Engineer: How does a small helical protein grip a surface where positively charged arginines sit beside hydrophobic side chains and exposed loop backbone? That is the problem posed by this site on a rhodanese domain-containing protein from Thoracicalcarea.

The target sequence is: MADLPTEMPPEDLVLSHQVSFGELSSRLASGGQLLLLDVRRRDELEQTGCIPRSLNVPLQELDAALALPDDQFRAQYGFPKPAPKDELWVSCRSGRRVRLAVPVLDRHGYNNVKLYLGSFLDWQANGGAVEPFVAPKEASAGGD

The starting minibinder, 66 residues long, is: MKEFYIEELIKIREKLKKIRDKLEEIFKKMKKSGKVSKKVIEKLSELINKVYDAIVILKRIIKLLQ

Co-folded model of the target and the binder:
């Protein structure tokens, strides 16, 4: 497991990729293609819930997770590893970890990114729907 | 009256952004030095996260006053 990322990308690069609450809300309402990666820790999602259709890879695990073979990534995180060309939307709690994720994603070839800098706090403030988070390994409620 | 509150809260938000930027600078230097414990680095990261939270909450307060 890697240490916490510390490299902050240039702010103008970040802002050129940012998306708003309205843009995310519209994408969710349309039912279109969306890969929404929440980089908060699992315990944060378990405590607060998540934005609908959120997929979770904690920031501290992201570098190692993206290095995994596709089948191991799927087994560990419960969804297929995104292809580098996929449009990847990124959120956290308040935007800092979204920024820190950018260089990590870029190292693995993920540069088709949309950065929801307002993240979960902004989502809540705008009245966005919040769904319970179910961790992949314990996804079967009351079961194995 | 609320224009006064909005103006004052905007000033506070700008001060928080400056504090945030200074803290990020310190964080980067401490990590780069290699001479600061992992525990201190993690606590500074937690502090910076809270400053980001405060800025987001303050943005919302200002929006609600408008």
């Amino acid at each position: 497991m890697a240490d916490l990322p510390t490299e902050m990308p240039p702010e103008d690069l970040v802002l050129s990729h940012q998306v708003s609450f309205g843009e995310l809300s519209s994408r969710l309402a349309s039912g279109g293609q969306l890969l929404l990666l929440d980089v908060r820790r699992r315990d944060e999602l378990e405590q607060t819930g998540c934005i609908p259709r959120s997929l979770n890879v904690p920031l501290q695990e992201l570098d190692a997770a993206l290095a995994l073979p596709d089948d191991q990534f799927r087994a560990q995180y419960g969804f297929p590893k995104p292809a580098p060309k996929d449009e990847l939307w990124v959120s956290c709690r308040s935007g800092r970890r979204v920024r820190l994720a950018v260089p990590v994603l870029d190292r693995h070839g993920y540069n088709n990114v949309k950065l929801y800098l307002g993240s979960f706090l902004d989502w809540q403030a705008n009245g966005g729907a919040v769904e319970p988070f179910v961790a992949p390994k314990e996804a079967s409620a009351g079961g194995d | 009256m609320k224009e006064f509150y909005i103006e004052e809260l905007i000033k506070i938000r700008e001060k928080l952004k400056k504090i945030r930027d200074k803290l990020e600078e310190i964080f980067k230097k401490m990590k780069k030095s290699g001479k600061v414990s992992k525990k201190v680095i993690e606590k500074l990261s937690e502090l910076i996260n809270k400053v980001y939270d405060a800025i987001v909450i303050l943005k919302r307060i200002i929006k609600l006053l408008q």

Analyst: Every structure and outcome here is computed, with nothing measured in an experiment. On binder helix 1, E24 forms a salt bridge with target R96, while F27 and K31 rest on the target's N-terminal loop. On helix 2, S45, I48, N49 and Y52 surround target R96, D53 pairs with target R93, and V56 and R60 reach target L121 and A125, respectively. Each mutant is built from and compared with the best design so far, the reference.

Engineer: What does E24K+K31L+D53E do?

Analyst: It ranks far worse, with no reliable placement on the target. E24K turns the partner of target R96 into a like charge, D53E lengthens the acid paired with target R93, and K31L alters the side chain against target T6. Repulsion is plausible, but the effects cannot be separated.

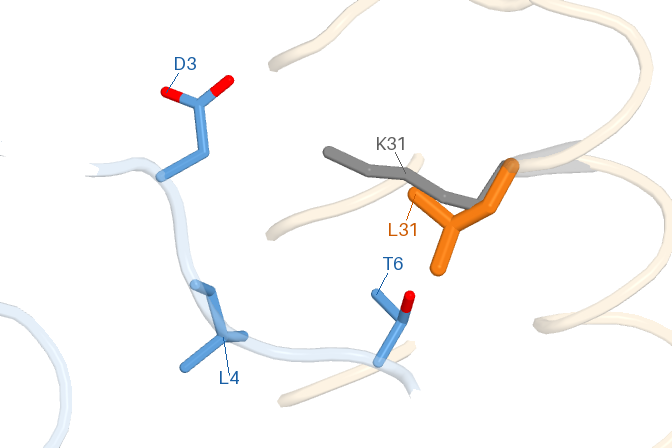
K31L is overlaid on the reference pose near target D3, L4 and T6, with the old side chain gray, the new one orange and target residues blue. Each close-up shows one of several predicted models, with close polar atoms joined by dashes; the text goes by what most predictions agree on, which may be fewer bonds.

Engineer: How about E24A+R60E?

Analyst: The modelled interaction gets much weaker, and the pose becomes uncertain. Alanine cannot form the salt bridge to target R96, and glutamate cannot donate the hydrogen bond that binder R60 gives the backbone of target A125. Either loss could matter.

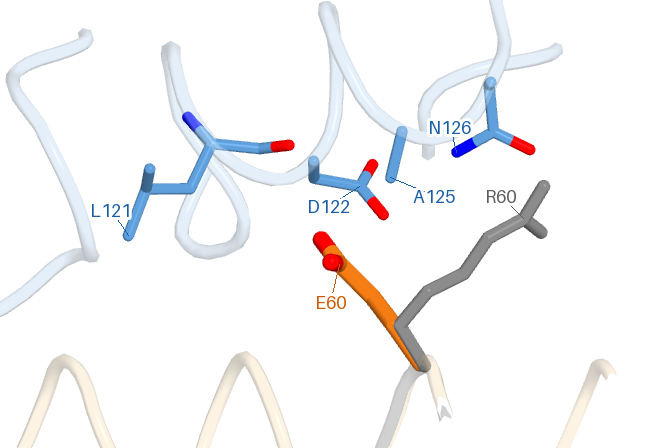
R60E is overlaid on the reference pose beside target L121, D122 and A125.

Engineer: And S45E+D53W, both on helix 2?

Analyst: This is predicted to weaken binding greatly. In the reference, S45 hydrogen-bonds to target R96, and D53 engages target R93 and S94. Bulky, neutral tryptophan probably suits that polar spot poorly, though there is no dependable pose to inspect.

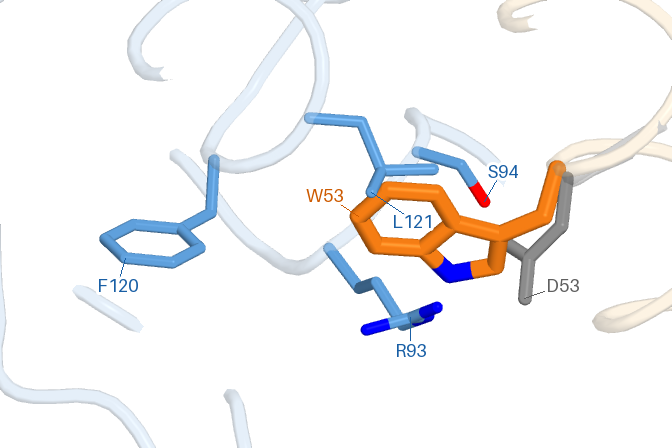
D53W is superimposed on the reference pose near target R93, S94 and L121.

Engineer: What happens with N49Q+K63N?

Analyst: It ranks far worse and has no convincing docked arrangement. Binder N49 hydrogen-bonds to target R96, whereas K63 only grazes target N126. Glutamine's extra carbon might misplace the amide, but these contacts do not readily explain so large a drop.

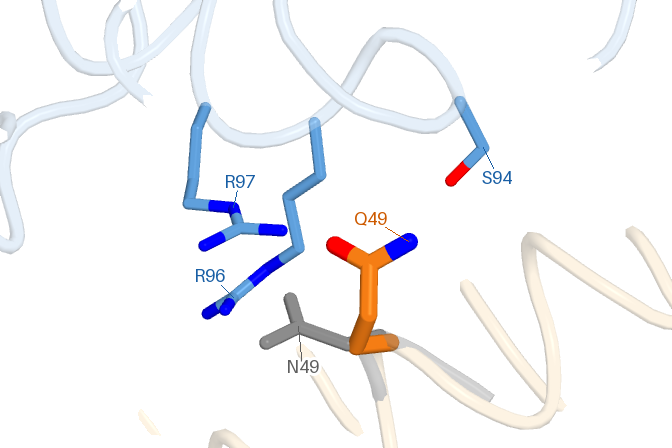
N49Q is laid onto the reference pose by target S94, R96 and R97.

Engineer: What about K31L+I48Y+N49Q?

Analyst: The modelled interaction again gets much weaker, leaving the pose unresolved. Binder I48 and N49 both meet target R96, so enlarging them may crowd it. K31L also changes the residue against target T6, so the cause stays open.

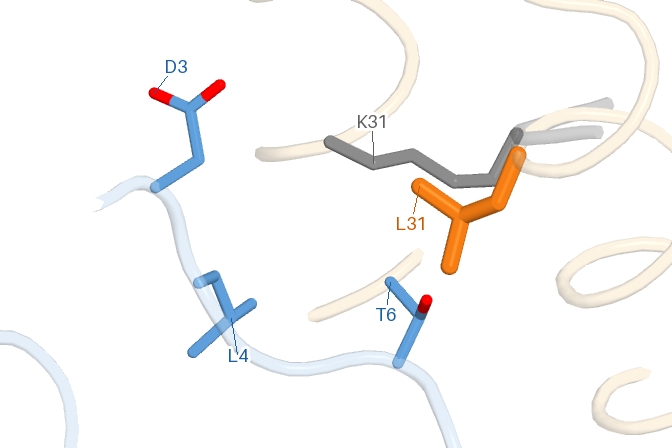
K31L is superimposed on the reference pose beside target D3, L4 and T6.

Engineer: How does K31A+K38Q+Y52L fare?

Analyst: It ranks far worse, without a trustworthy pose. Alanine shortens the side chain lying on target T6, and leucine removes the aromatic ring against target R96. Those seem likelier causes than replacing binder K38, which only brushes target D3.

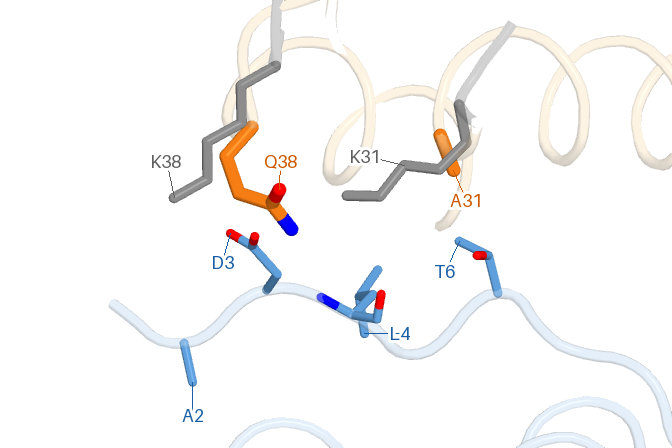
K31A+K38Q is shown with target A2, D3, L4 and T6.

Engineer: And E14K+K31V, on helix 1?

Analyst: The pair is predicted to weaken binding sharply, and no clear pose emerges. Binder E14 has no lasting target contact, while K31 rests on target T6. Valine's shorter reach or an effect on the helix could matter, but the contacts leave this largely unexplained.

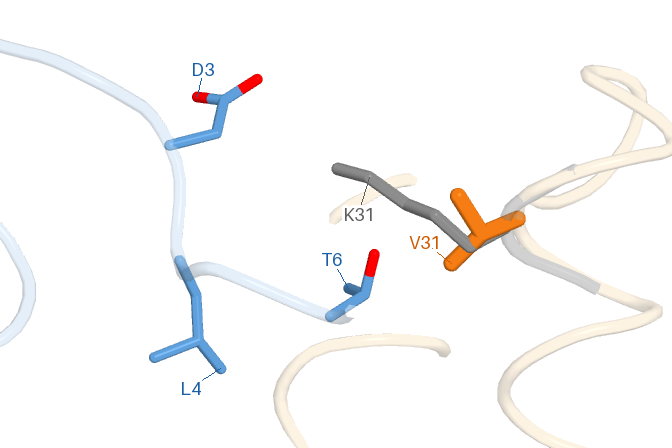
K31V is overlaid on the reference pose near target D3, L4 and T6.

Engineer: What comes of Y52K+V56N?

Analyst: The modelled interaction gets far weaker, so the starting design remains the reference. Lysine brings positive charge where tyrosine lies against target R96, and asparagine brings polarity where valine meets target S94 and L121. Both look unfavorable, although the mutant's placement is too uncertain to tell.

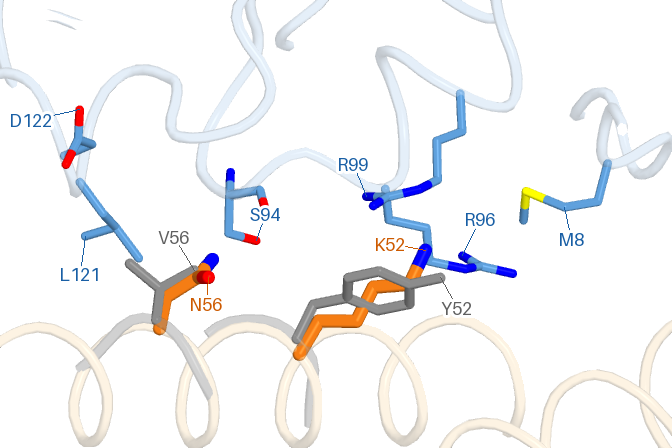
Y52K+V56N is laid onto the reference pose among target S94, R96, R99 and L121.

Engineer: How about S45N+L64K?

Analyst: It ranks better and becomes the reference. Binder N45 still hydrogen-bonds to target R96 and now touches target L4. Position 64, near the end of helix 2, has no persistent contact before or after. Asparagine's extra reach may explain the gain, but neither mutation is tested alone.

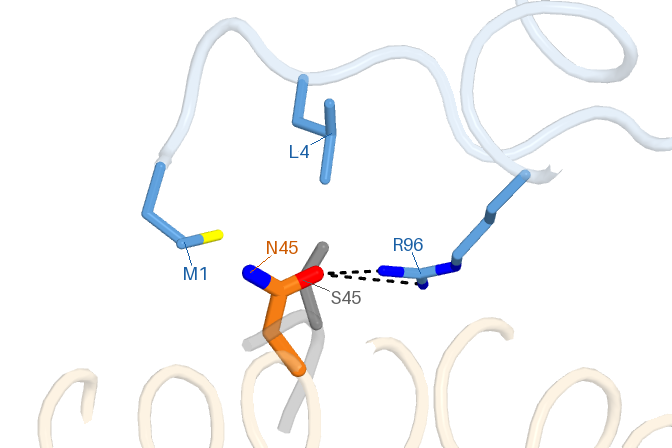
S45N appears with target M1, L4 and R96.

Engineer: What does E24Q+Y52Q do?

Analyst: It is predicted to weaken binding greatly, with no credible pose. Both original residues contact target R96, one through charge and the other through an aromatic ring. Glutamine offers neither, which probably leaves that arginine poorly held.

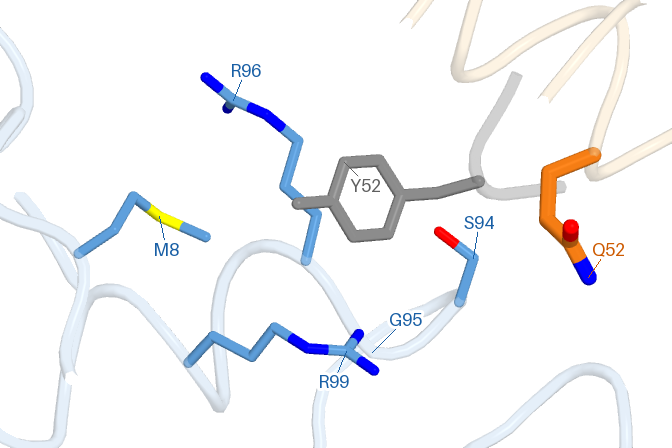
Y52Q is drawn beside target M8, R96 and R99.

Engineer: And N49E+Y52W?

Analyst: The modelled interaction gets stronger, and both mutations carry forward. Binder E49 replaces a hydrogen bond to target R96 with salt bridges to R96 and R97. Binder W52 keeps the contact with target R96 and extends to M8 and R99. Elsewhere, binder K28 gains contact with target E7, while binder D53 loses its hydrogen bond to target S94. An acid and a broad ring both suit arginines, so the credit may be shared.

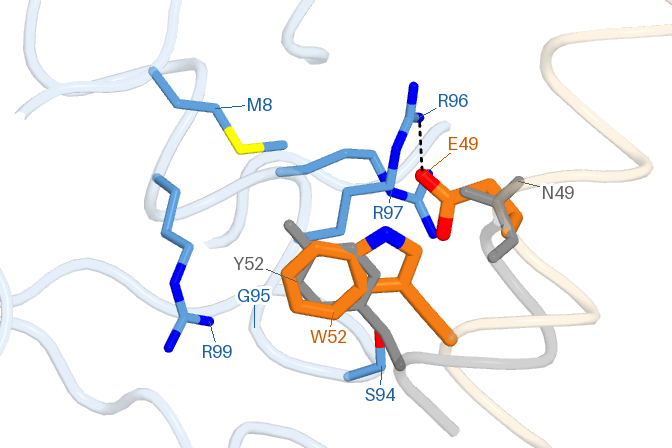
N49E+Y52W is shown among target M8, R96, R97 and R99.

Engineer: What about K31V+V36Y?

Analyst: It ranks about the same, so the reference stays. Binder K31 by now touches target L4 and T6 and hydrogen-bonds to the L4 backbone; valine keeps only the T6 contact. Binder W52 also loses target M8, and loop position 36 makes no steady contact either way. Those lost contacts appear dispensable here.

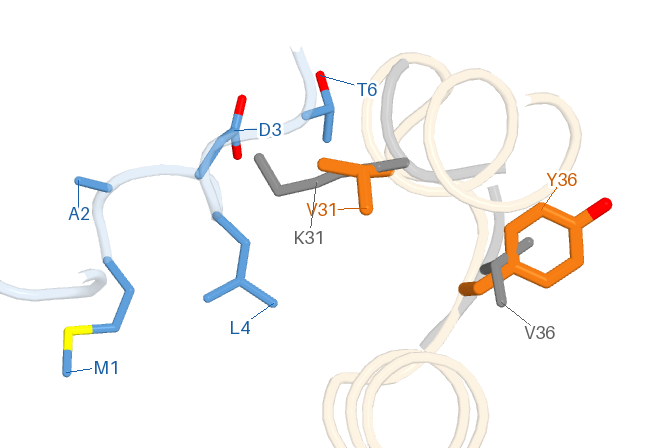
K31V+V36Y appears with target M1, D3, L4 and T6.

Engineer: How does F4K+V56M+R60I fare?

Analyst: It is predicted to strengthen binding and becomes the reference. Where binder V56 now touches only target L121, methionine also reaches S94 and G118. Binder R60, by now salt-bridged to target D122, gives way to an isoleucine against target L121 and A125. Binder position 4 has no steady contact in either form.

Nearby, binder E49 settles against target R96, binder W52 reaches target G95, and binder D53 regains its hydrogen bond to target S94, though binder K28 packs less against target E7. Better hydrophobic coverage plausibly outweighs the lost salt bridge, but no mutation is isolated.

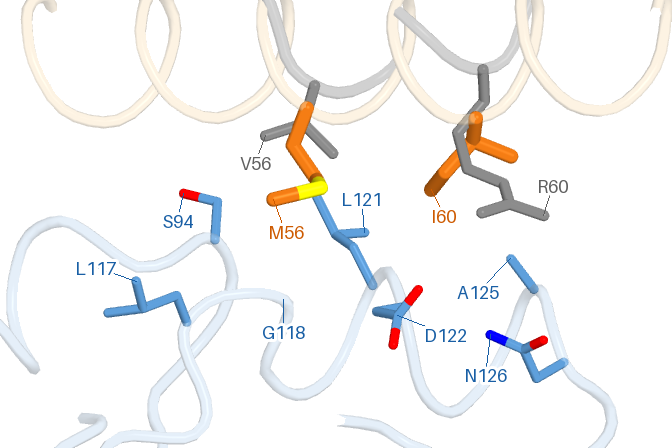
V56M+R60I is drawn with target S94, G118, L121, D122 and A125.

Engineer: What happens with I41T+E42R, early in helix 2?

Analyst: The modelled interaction is essentially unchanged, and neither mutation is kept. Either residue at position 41 only skims target L4. Binder E42 rests on target M1, whereas arginine merely brushes target L4 and Q60. This edge seems tolerant even of charge reversal.

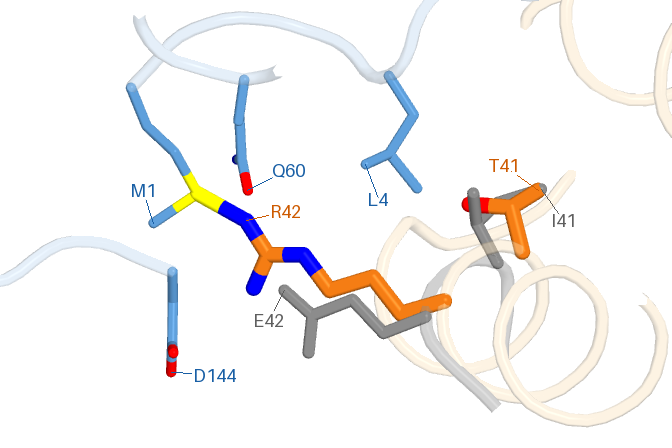
I41T+E42R is shown near target M1, L4 and Q60.

Engineer: And E24D+F27Y+D53K?

Analyst: That mutant ranks far worse. The shorter acid at position 24 loses the salt bridge to target R96, and lysine at 53 sets a like charge beside target R93. Binder Y27 keeps target T6 but loses L4. Binder K28, N45 and W52 also lose their links to target E7, L4 and M8, respectively. Disrupted charge pairing is the likeliest explanation.

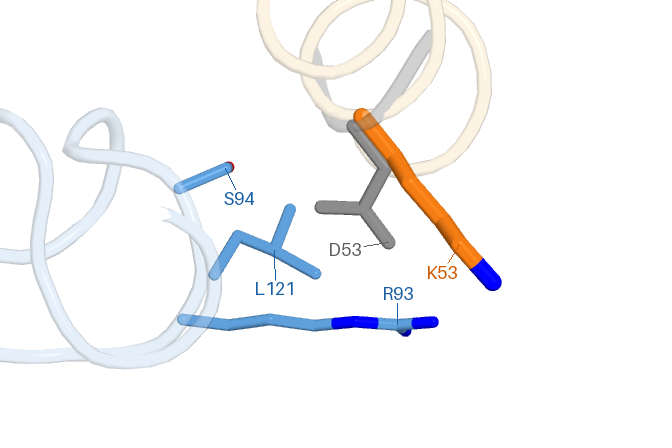
D53K appears beside target R93, S94 and L121.

Engineer: What does N45D+E49F+W52Y do?

Analyst: It is predicted to weaken binding substantially. Binder D45 gains a salt bridge to target R96, but binder F49 only rests against target L4, R96 and R97, forfeiting glutamate's salt bridges. The smaller ring at 52 misses target M8. Binder F27 and K28 lose contacts with the target's N-terminal loop, and binder R20 approaches the like-charged target R99. A new hydrogen bond from binder K63 to target N126 apparently cannot compensate.

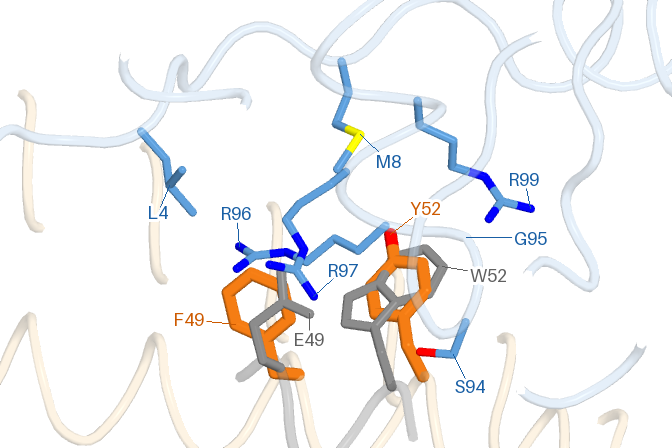
E49F+W52Y is drawn among target L4, M8, R96, R97 and R99.

Engineer: How about F27M+I41G?

Analyst: It ranks about level, and the reference stands. Binder M27 keeps target L4 and T6 and adds M1, while position 41 stays marginal. Binder M30 and K31 gain contacts at the target's N-terminus, but binder K28 loses target T6 and E7, and binder N45 loses target L4. The gains and losses may cancel.

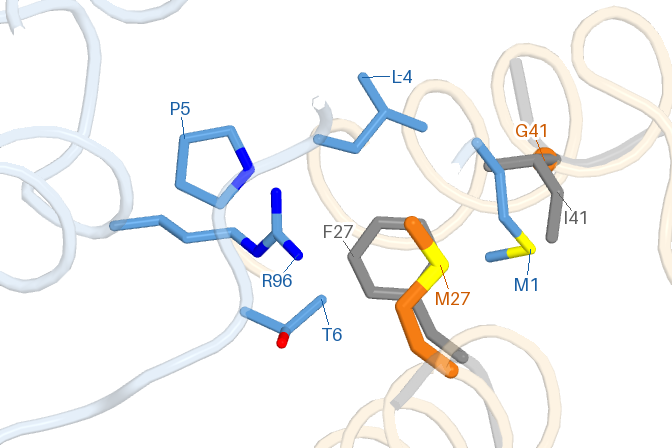
F27M+I41G is shown with target M1, L4 and T6.

Engineer: Which design is best overall?

Analyst: The one carrying F4K+S45N+N49E+Y52W+V56M+R60I+L64K, which ranks far better than the start and has a confidently predicted interface. Its sequence is: MKEKYIEELIKIREKLKKIRDKLEEIFKKMKKSGKVSKKVIEKLNELIEKVWDAIMILKIIIKKLQ

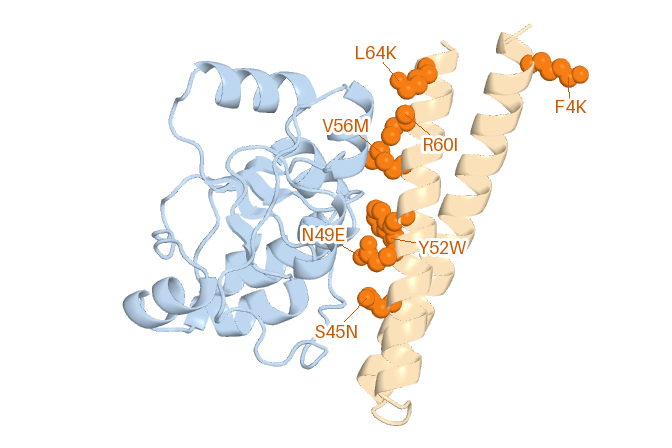
The whole final complex shows the target in pale blue and the binder in pale orange, with side chains that differ from the start as orange spheres.

Engineer: So what does this target want from a binder?

Analyst: The predictions favor acids that reach its arginines: binder E24 for target R96, binder E49 for target R96 and R97, and binder D53 for target R93. Around target R96, they also favor a hydrogen-bonding asparagine at binder position 45, isoleucine at 48 and a broad tryptophan ring at 52. Hydrophobic methionine at 56 and isoleucine at 60 cover the patch around target L121. On the other flank, phenylalanine or methionine at 27 lies against the target's N-terminal loop, and lysine at 28 pairs with target E7.

Binder positions 31, 36, 41 and 42 look tolerant in the improved designs. Because the mutations come in groups, rules for single positions remain inferences, but the predictions argue against positive charge at 24, 52 or 53, shortening or neutralizing E24, trading E49 for a hydrophobic residue, and giving up the aromatic ring at 52.